The site addressed here on TsaE, a tRNA threonylcarbamoyladenosine biosynthesis protein from Robiginitomaculaceae, mixes exposed hydrocarbon side chains with carboxylates and open backbone groups. A binder has to cover the nonpolar surface while giving the polar groups partners to replace the water they lose. The binder is a 113-residue nanobody, with residues numbered sequentially along each chain rather than by an antibody scheme. All structures and binding outcomes described here are computed, not measured.

Target sequence: MQIVQLTTENDTLDLGSKLIKVLTKGDVLAITGDLGAGKTTLARGIIQAELGDIEVPSPTYTLVQIYDIKNFELWHCDMYRLENPKDAYELGLFDAFEDAICVIEWPEKLGSLLPKKIYKIDLKFNGNGRTAYLEGFKKDI

Starting nanobody: DVQLVESGGGLVQPGGSLRLSCAASESNFRFMPMAWYRQGPGEQRELVAVIRSSGSTRYADSVKGRFTISRDNAKNMVYLLMSNLRPEDTAVYYCNRELGGPWGQGTQVTVSS

Co-folded model of the target and the binder:
């Protein structure tokens, strides 16, 4: 387990830019943390590293926003409003687990529907900044 | 805010053709897969065609060979060329991102003799 200190919002964005370099099609990144812990900022860092300075809002009502990156898709998911885990099945999320990069906020809402092999990042408040706890990565980020 | 404005619908005889247009206001349009959906009377909204930012396309079986989706990323436009129209194609047609989002008003297509 790697521990990363995130003193500023830019540190969270920079972590995202490092993460996308080790993620590829078929990878699932599960981001946990309380409301306001920086989950969307981390997802933004990931997506902006590929697509430039675009707007990346959390897809709180649509649950999923798909981005076309190079040769495959990136699915930015926010499961906070997911009422029934089986509804994720109807979104096509299980196919995306194999064919895309999935970046998932509030992954606990999926329960046992999460794949066994995932990358985990837990964001905790630490004073004015955050601490990220990284699990499932083969090497330090 | 993303706003989507569909147009080009109308009344057409079987075998006829129509070209639908969708104007998207969001500048990120060029990075997103876009789609046409339709909802017939008493039916659920269904996916008709998808076009990726690269131009690659995918179609529902019911419209393959008759409908063509295209896009103009510079103008933030998506189009649906419908040919050899049938009464069962009668529906309100909507454009959106591939997995949906806020819906526009749609454009009515009616195929009737």
């Amino acid at each position: 387990m790697q521990i990363v200190q995130l003193t500023t919002e830019n540190d969270t964005l920079d972590l995202g830019s490092k993460l996308i370099k080790v993620l590829t099609k078929g990878d699932v990144l599960a981001i946990t943390g309380d409301l306001g812990a920086g989950k969307t900022t981390l997802a933004r860092g990931i997506i902006q590293a590929e697509l430039g300075d675009i707007e990346v809002p959390s897809p709180t009502y649509t649950l999923v926003q798909i981005y076309d990156i190079k040769n495959f898709e990136l699915w930015h998911c926010d499961m906070y409003r997911l009422e029934n885990p089986k509804d994720a099945y109807e979104l096509g999320l299980f196919d995306a687990f194999e064919d895309a990069i999935c970046v998932i906020e509030w992954p606990e809402k999926l329960g046992s529907l999460l794949p066994k092999k995932i990358y985990k990042i837990d964001l905790k408040f630490n004073g004015n900044g955050r601490t990220a706890y990284l699990e499932g990565f083969k090497k330090d980020i | 805010d993303v706003q989507l404005v569909e147009s080009g619908g109308g009344l057409v005889q079987p075998g006829g053709s129509l070209r639908l247009s969708c104007a998207a206001s969001e500048s990120n349009f060029r990075f997103m897969p876009m789609a046409w959906y339709r909802q017939g009377p008493g039916e659920q909204r269904e996916l008709v065609a998808v076009i990726r930012s690269s131009g690659s396309t995918r179609y529902a079986d019911s419209v393959k060979g008759r409908f063509t989706i295209s896009r103009d990323n510079a103008k933030n436009m998506v189009y649906l060329l419908m040919s050899n129209l049938r009464p069962e194609d009668t529906a309100v047609y909507y454009c959106n991102r591939e997995l949906g989002g806020p819906w526009g008003q749609g454009t009515q297509v009616t195929v009737s003799s």

In the starting model, the nanobody's CDR1 lies against target L51, I54 and E55 and the strand running from Q65 to D68. CDR2 faces the target's acidic D68 and E73, while CDR3 reaches V64, Q65, I66 and W75.

Step 1 combines F31→Y and M32→I in CDR1 and is predicted to be beneficial. Like the phenylalanine, Y31 rests on target L51 and I54 and shares a backbone hydrogen bond with D68. I32 only grazes the target strand where methionine lay against Q65, and binder R97 gains contact with target T62. Neither mutation can be credited alone, and both enter the running best.

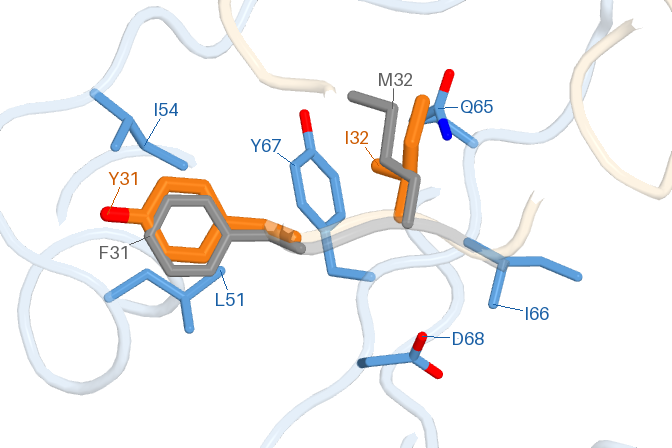
F31→Y and M32→I beside target L51, I54 and Q65 to D68, with old side chains gray, new ones orange and target residues blue. Dashes in these pictures mark polar contacts in a single prediction; the discussion ignores those that don't recur across predictions.

Step 2, Y31→T with R97→S, is predicted to be strongly deleterious. It removes both the ring covering target L51 and I54 and the CDR3 arginine that reaches T62, V64 and Q65. No reliable bound arrangement emerges, so the two losses cannot be weighed separately.

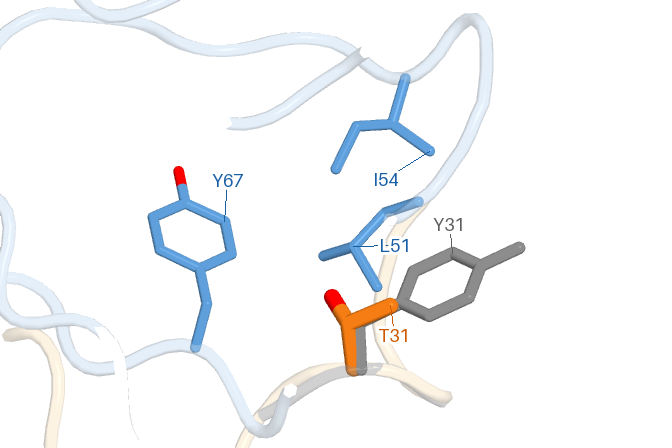
Y31→T, laid onto the earlier design's pose, near target L51, I54 and Y67.

In step 3, the CDR2 mutation R52→H is predicted to be beneficial. Arginine forms salt bridges with target D68 and E73, whereas histidine touches both and hydrogen-bonds to D68. A compact, less flexible donor may suit this spot better than a long charged chain, despite the acids nearby. H52 is carried forward.

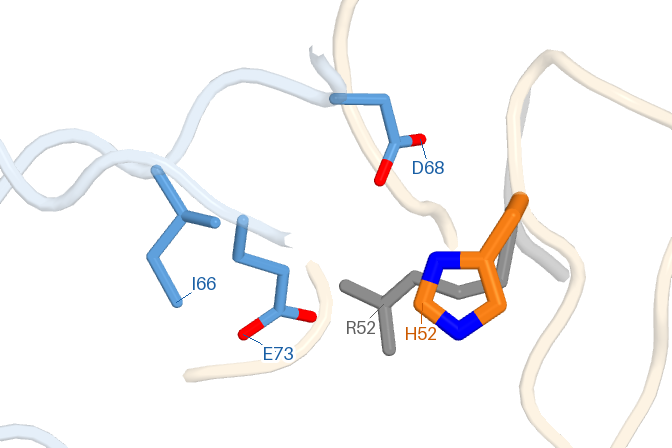
R52→H with target I66, D68 and E73.

Step 4 makes R97→T, which is predicted to be deleterious. The arginine lies against target T62 and hydrogen-bonds to Q65, but threonine keeps no lasting contact, probably because it is too short to span the gap.

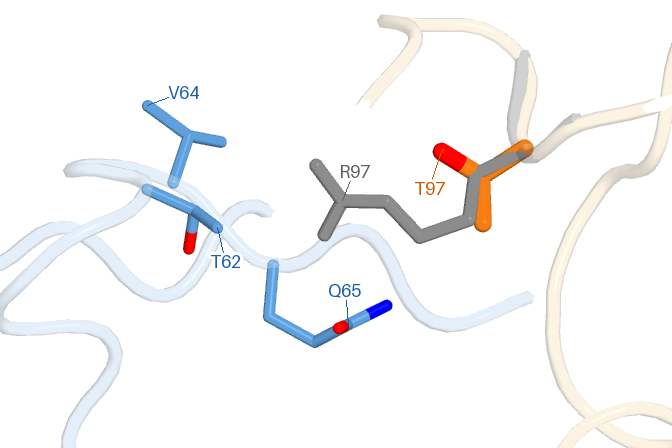
R97→T with target T62, V64 and Q65.

P33→I, in CDR1, is step 5 and is predicted to be strongly deleterious. Proline sits against target I66 and D68, and with isoleucine the nanobody cannot be placed with confidence. Nonpolar character alone appears insufficient here.

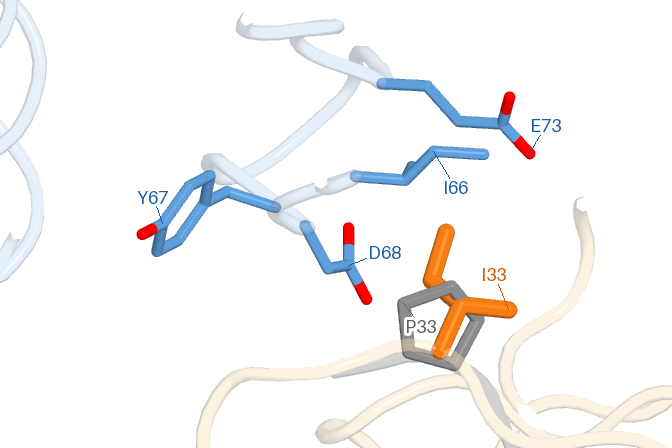
P33→I among target I66, Y67, D68 and E73.

Step 6 tries P33→Y, and the prediction is again strongly deleterious. With an aromatic ring replacing the proline on target I66 and D68, no dependable complex results. The space may be tight, or the loop may rely on the way proline restricts its backbone.

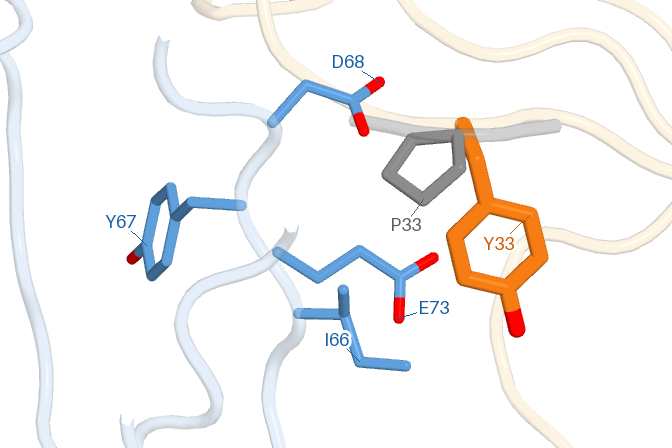
P33→Y, superimposed on the earlier pose, with target I66, Y67, D68 and E73.

Step 7, Y31→R, is predicted to be highly deleterious and leaves the binding mode unresolved. Target L51 and I54 offer the tyrosine a hydrocarbon surface, which would probably do little to repay the cost of stripping water from a charged arginine.

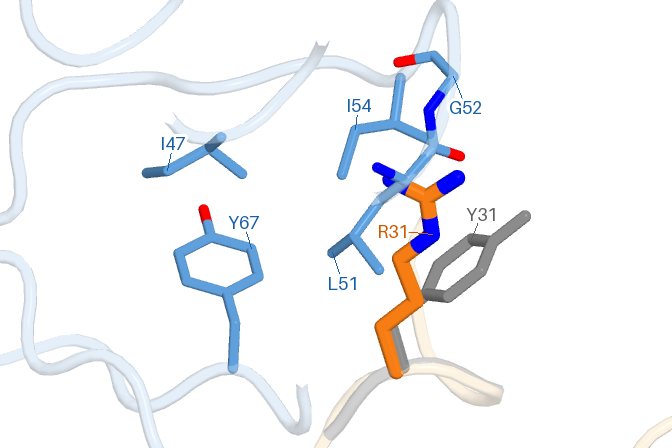
Y31→R, laid onto the earlier pose, near target I47, L51, G52, I54 and Y67.

At step 8, S53→H in CDR2 is predicted to be deleterious. Histidine still touches target D68 and keeps the hydrogen bond from its own backbone, but the bond from the serine side chain disappears. That suggests the small hydroxyl is well placed to serve the carboxylate.

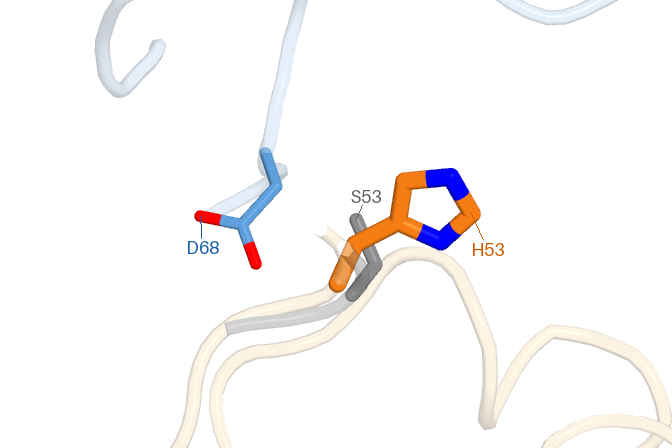
S53→H next to target D68.

Step 9 pairs I32→R with S53→V and is predicted to be strongly deleterious. Valine lacks the hydroxyl that bonds to target D68, and arginine adds length and charge where isoleucine only brushes the strand. The variant has no trustworthy pose, and either mutation could be responsible.

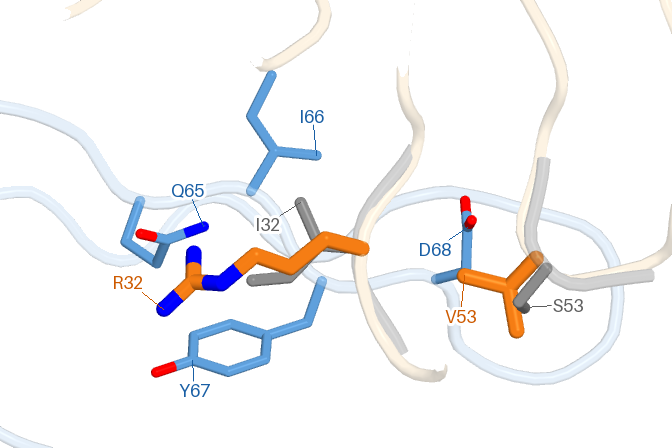
I32→R and S53→V, placed on the earlier pose, along target Q65 to D68.

For step 10, the CDR1 mutation N28→G is predicted to be severely deleterious. Asparagine leans on target I54 and hydrogen-bonds to the backbone of E55. Glycine has no side chain for either role and may also loosen the loop, which could explain why no clear docking remains.

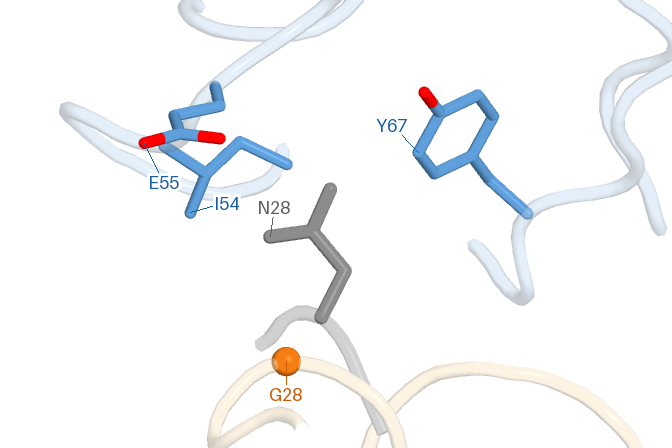
N28→G, overlaid on the earlier pose, with target I54, E55 and Y67.

Step 11 introduces I32→N with the reversion H52→R, a combination predicted to be strongly deleterious. It replaces the histidine bonded to target D68, and the pose becomes uncertain. Yet the step 1 design docks with R52 and differs from this variant only at position 32. Isoleucine therefore seems to matter more than its faint target contacts suggest, perhaps by supporting CDR1.

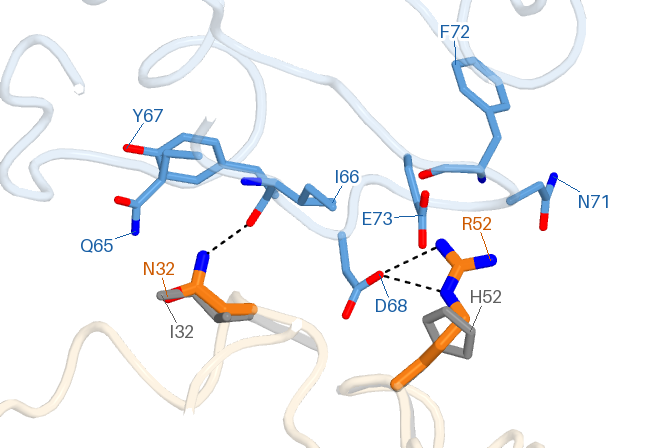
I32→N and H52→R with target Q65 to D68 and N71 to E73.

Step 12 is P33→M, predicted to be strongly deleterious. Even a flexible nonpolar chain yields no settled fit on target I66 and D68. Together with isoleucine and tyrosine, this points to a need for proline's compactness or rigidity.

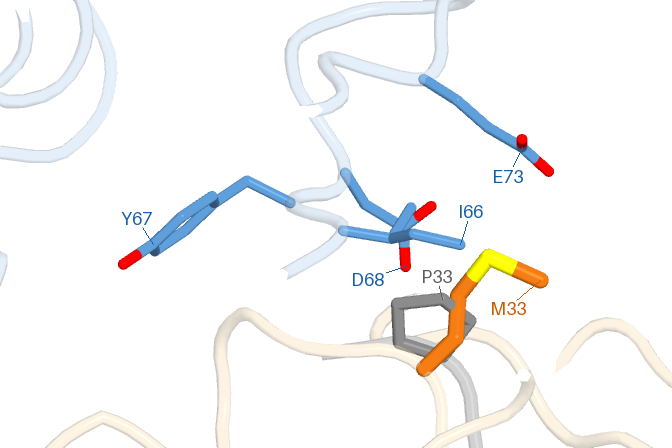
P33→M beside target I66, Y67, D68 and E73.

In step 13, Y31→M is predicted to be highly deleterious, with no credible placement of the nanobody. Methionine is hydrophobic but has no flat ring to lay over target L51 and I54. Of the residues tried here, only phenylalanine and tyrosine support a defined complex, so aromatic shape probably matters.

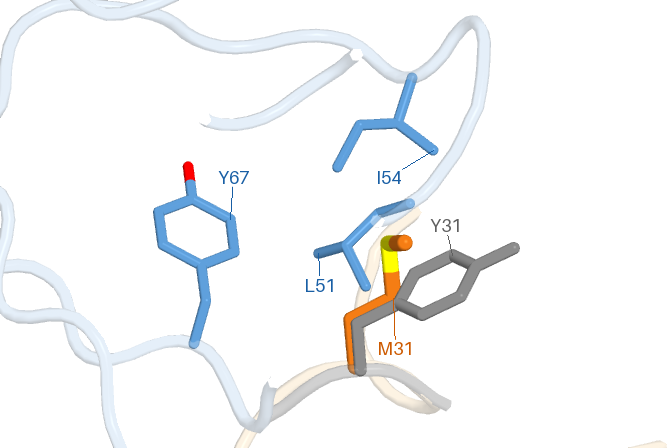
Y31→M, set onto the earlier pose, near target L51, I54 and Y67.

Step 14 makes L99→V in CDR3 and is predicted to be deleterious. Leucine contacts target V64, I66 and W75, while valine no longer reaches W75. Valine also branches closer to the backbone, which may constrain the loop unfavorably.

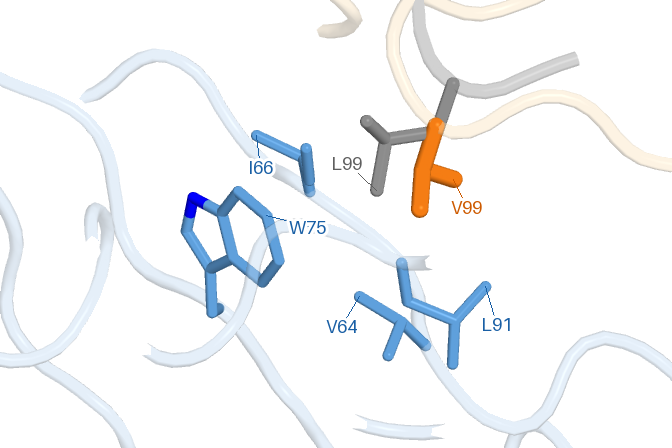
L99→V with target V64, I66, W75 and L91.

Together, S27→D and L99→M in step 15 are predicted to be strongly deleterious. Methionine retains the leucine's contacts and adds target L91. In CDR1, aspartate puts a negative charge near target E55, which serine only skims. Repulsion is a plausible cause, though neither mutation is tested alone.

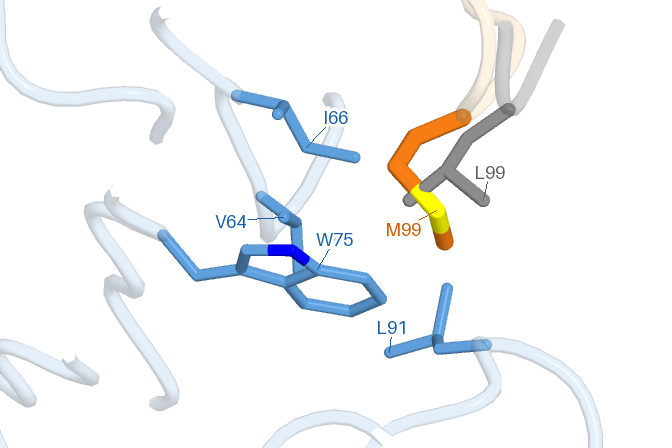
L99→M facing target V64, I66, W75 and L91.

Step 16, L99→G, is predicted to be beneficial and joins the running best. Glycine gives up the packing against target V64 and W75 and scarcely meets I66, while binder R97 loses its contact with target T62. The contacts do not explain the gain. Backbone freedom may help CDR3 settle, and the loss of W75 alone is unlikely to account for the valine result.

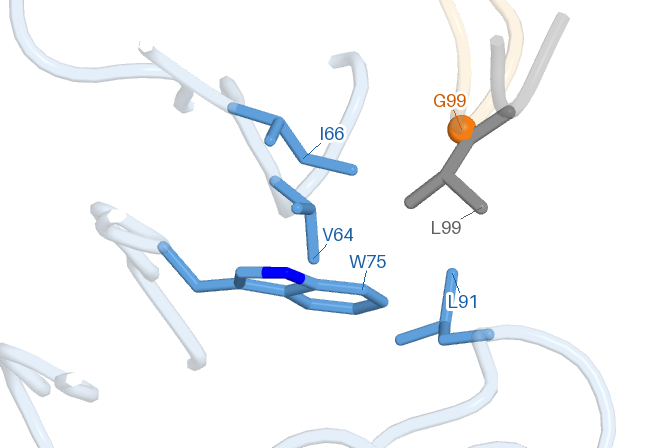
L99→G near target V64, I66, W75 and L91.

The overall best design carries F31→Y, M32→I, R52→H and L99→G. It is predicted to be a large improvement on the start, with moderate confidence in the modelled interface.

Final nanobody: DVQLVESGGGLVQPGGSLRLSCAASESNFRYIPMAWYRQGPGEQRELVAVIHSSGSTRYADSVKGRFTISRDNAKNMVYLLMSNLRPEDTAVYYCNREGGGPWGQGTQVTVSS

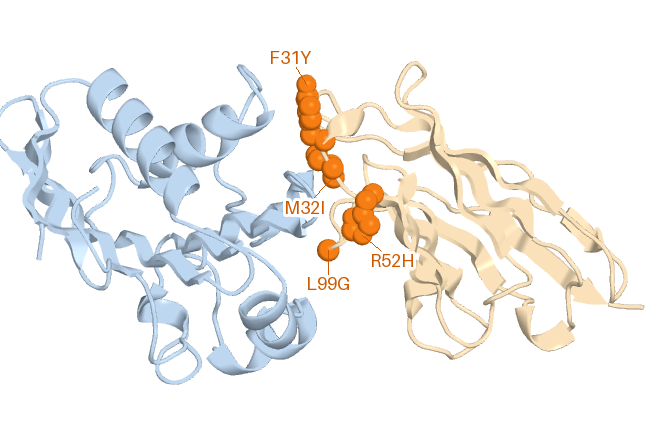
The whole final complex, with the target pale blue, the nanobody pale orange and side chains that differ from the start as orange spheres.

The predictions favor a binder anchored through CDR1, with an aromatic ring at 31 over target L51 and I54, asparagine at 28 reaching the backbone of target E55, and proline at 33 against the target strand from I66 to D68. Isoleucine is preferred to asparagine at 32, although it hardly touches the target. In CDR2, they favor the compact hydrogen-bond donors H52 and S53 around target D68. In CDR3, they favor a long donor, R97, reaching target Q65, and glycine at 99, where more hydrophobic contact does not mean better predicted binding.

They disfavor nonaromatic residues at binder position 31, larger replacements for P33, glycine at 28, loss of the hydroxyl at 53 and a short side chain at 97. More tentatively, they also argue against an acidic residue at 27, close to target E55.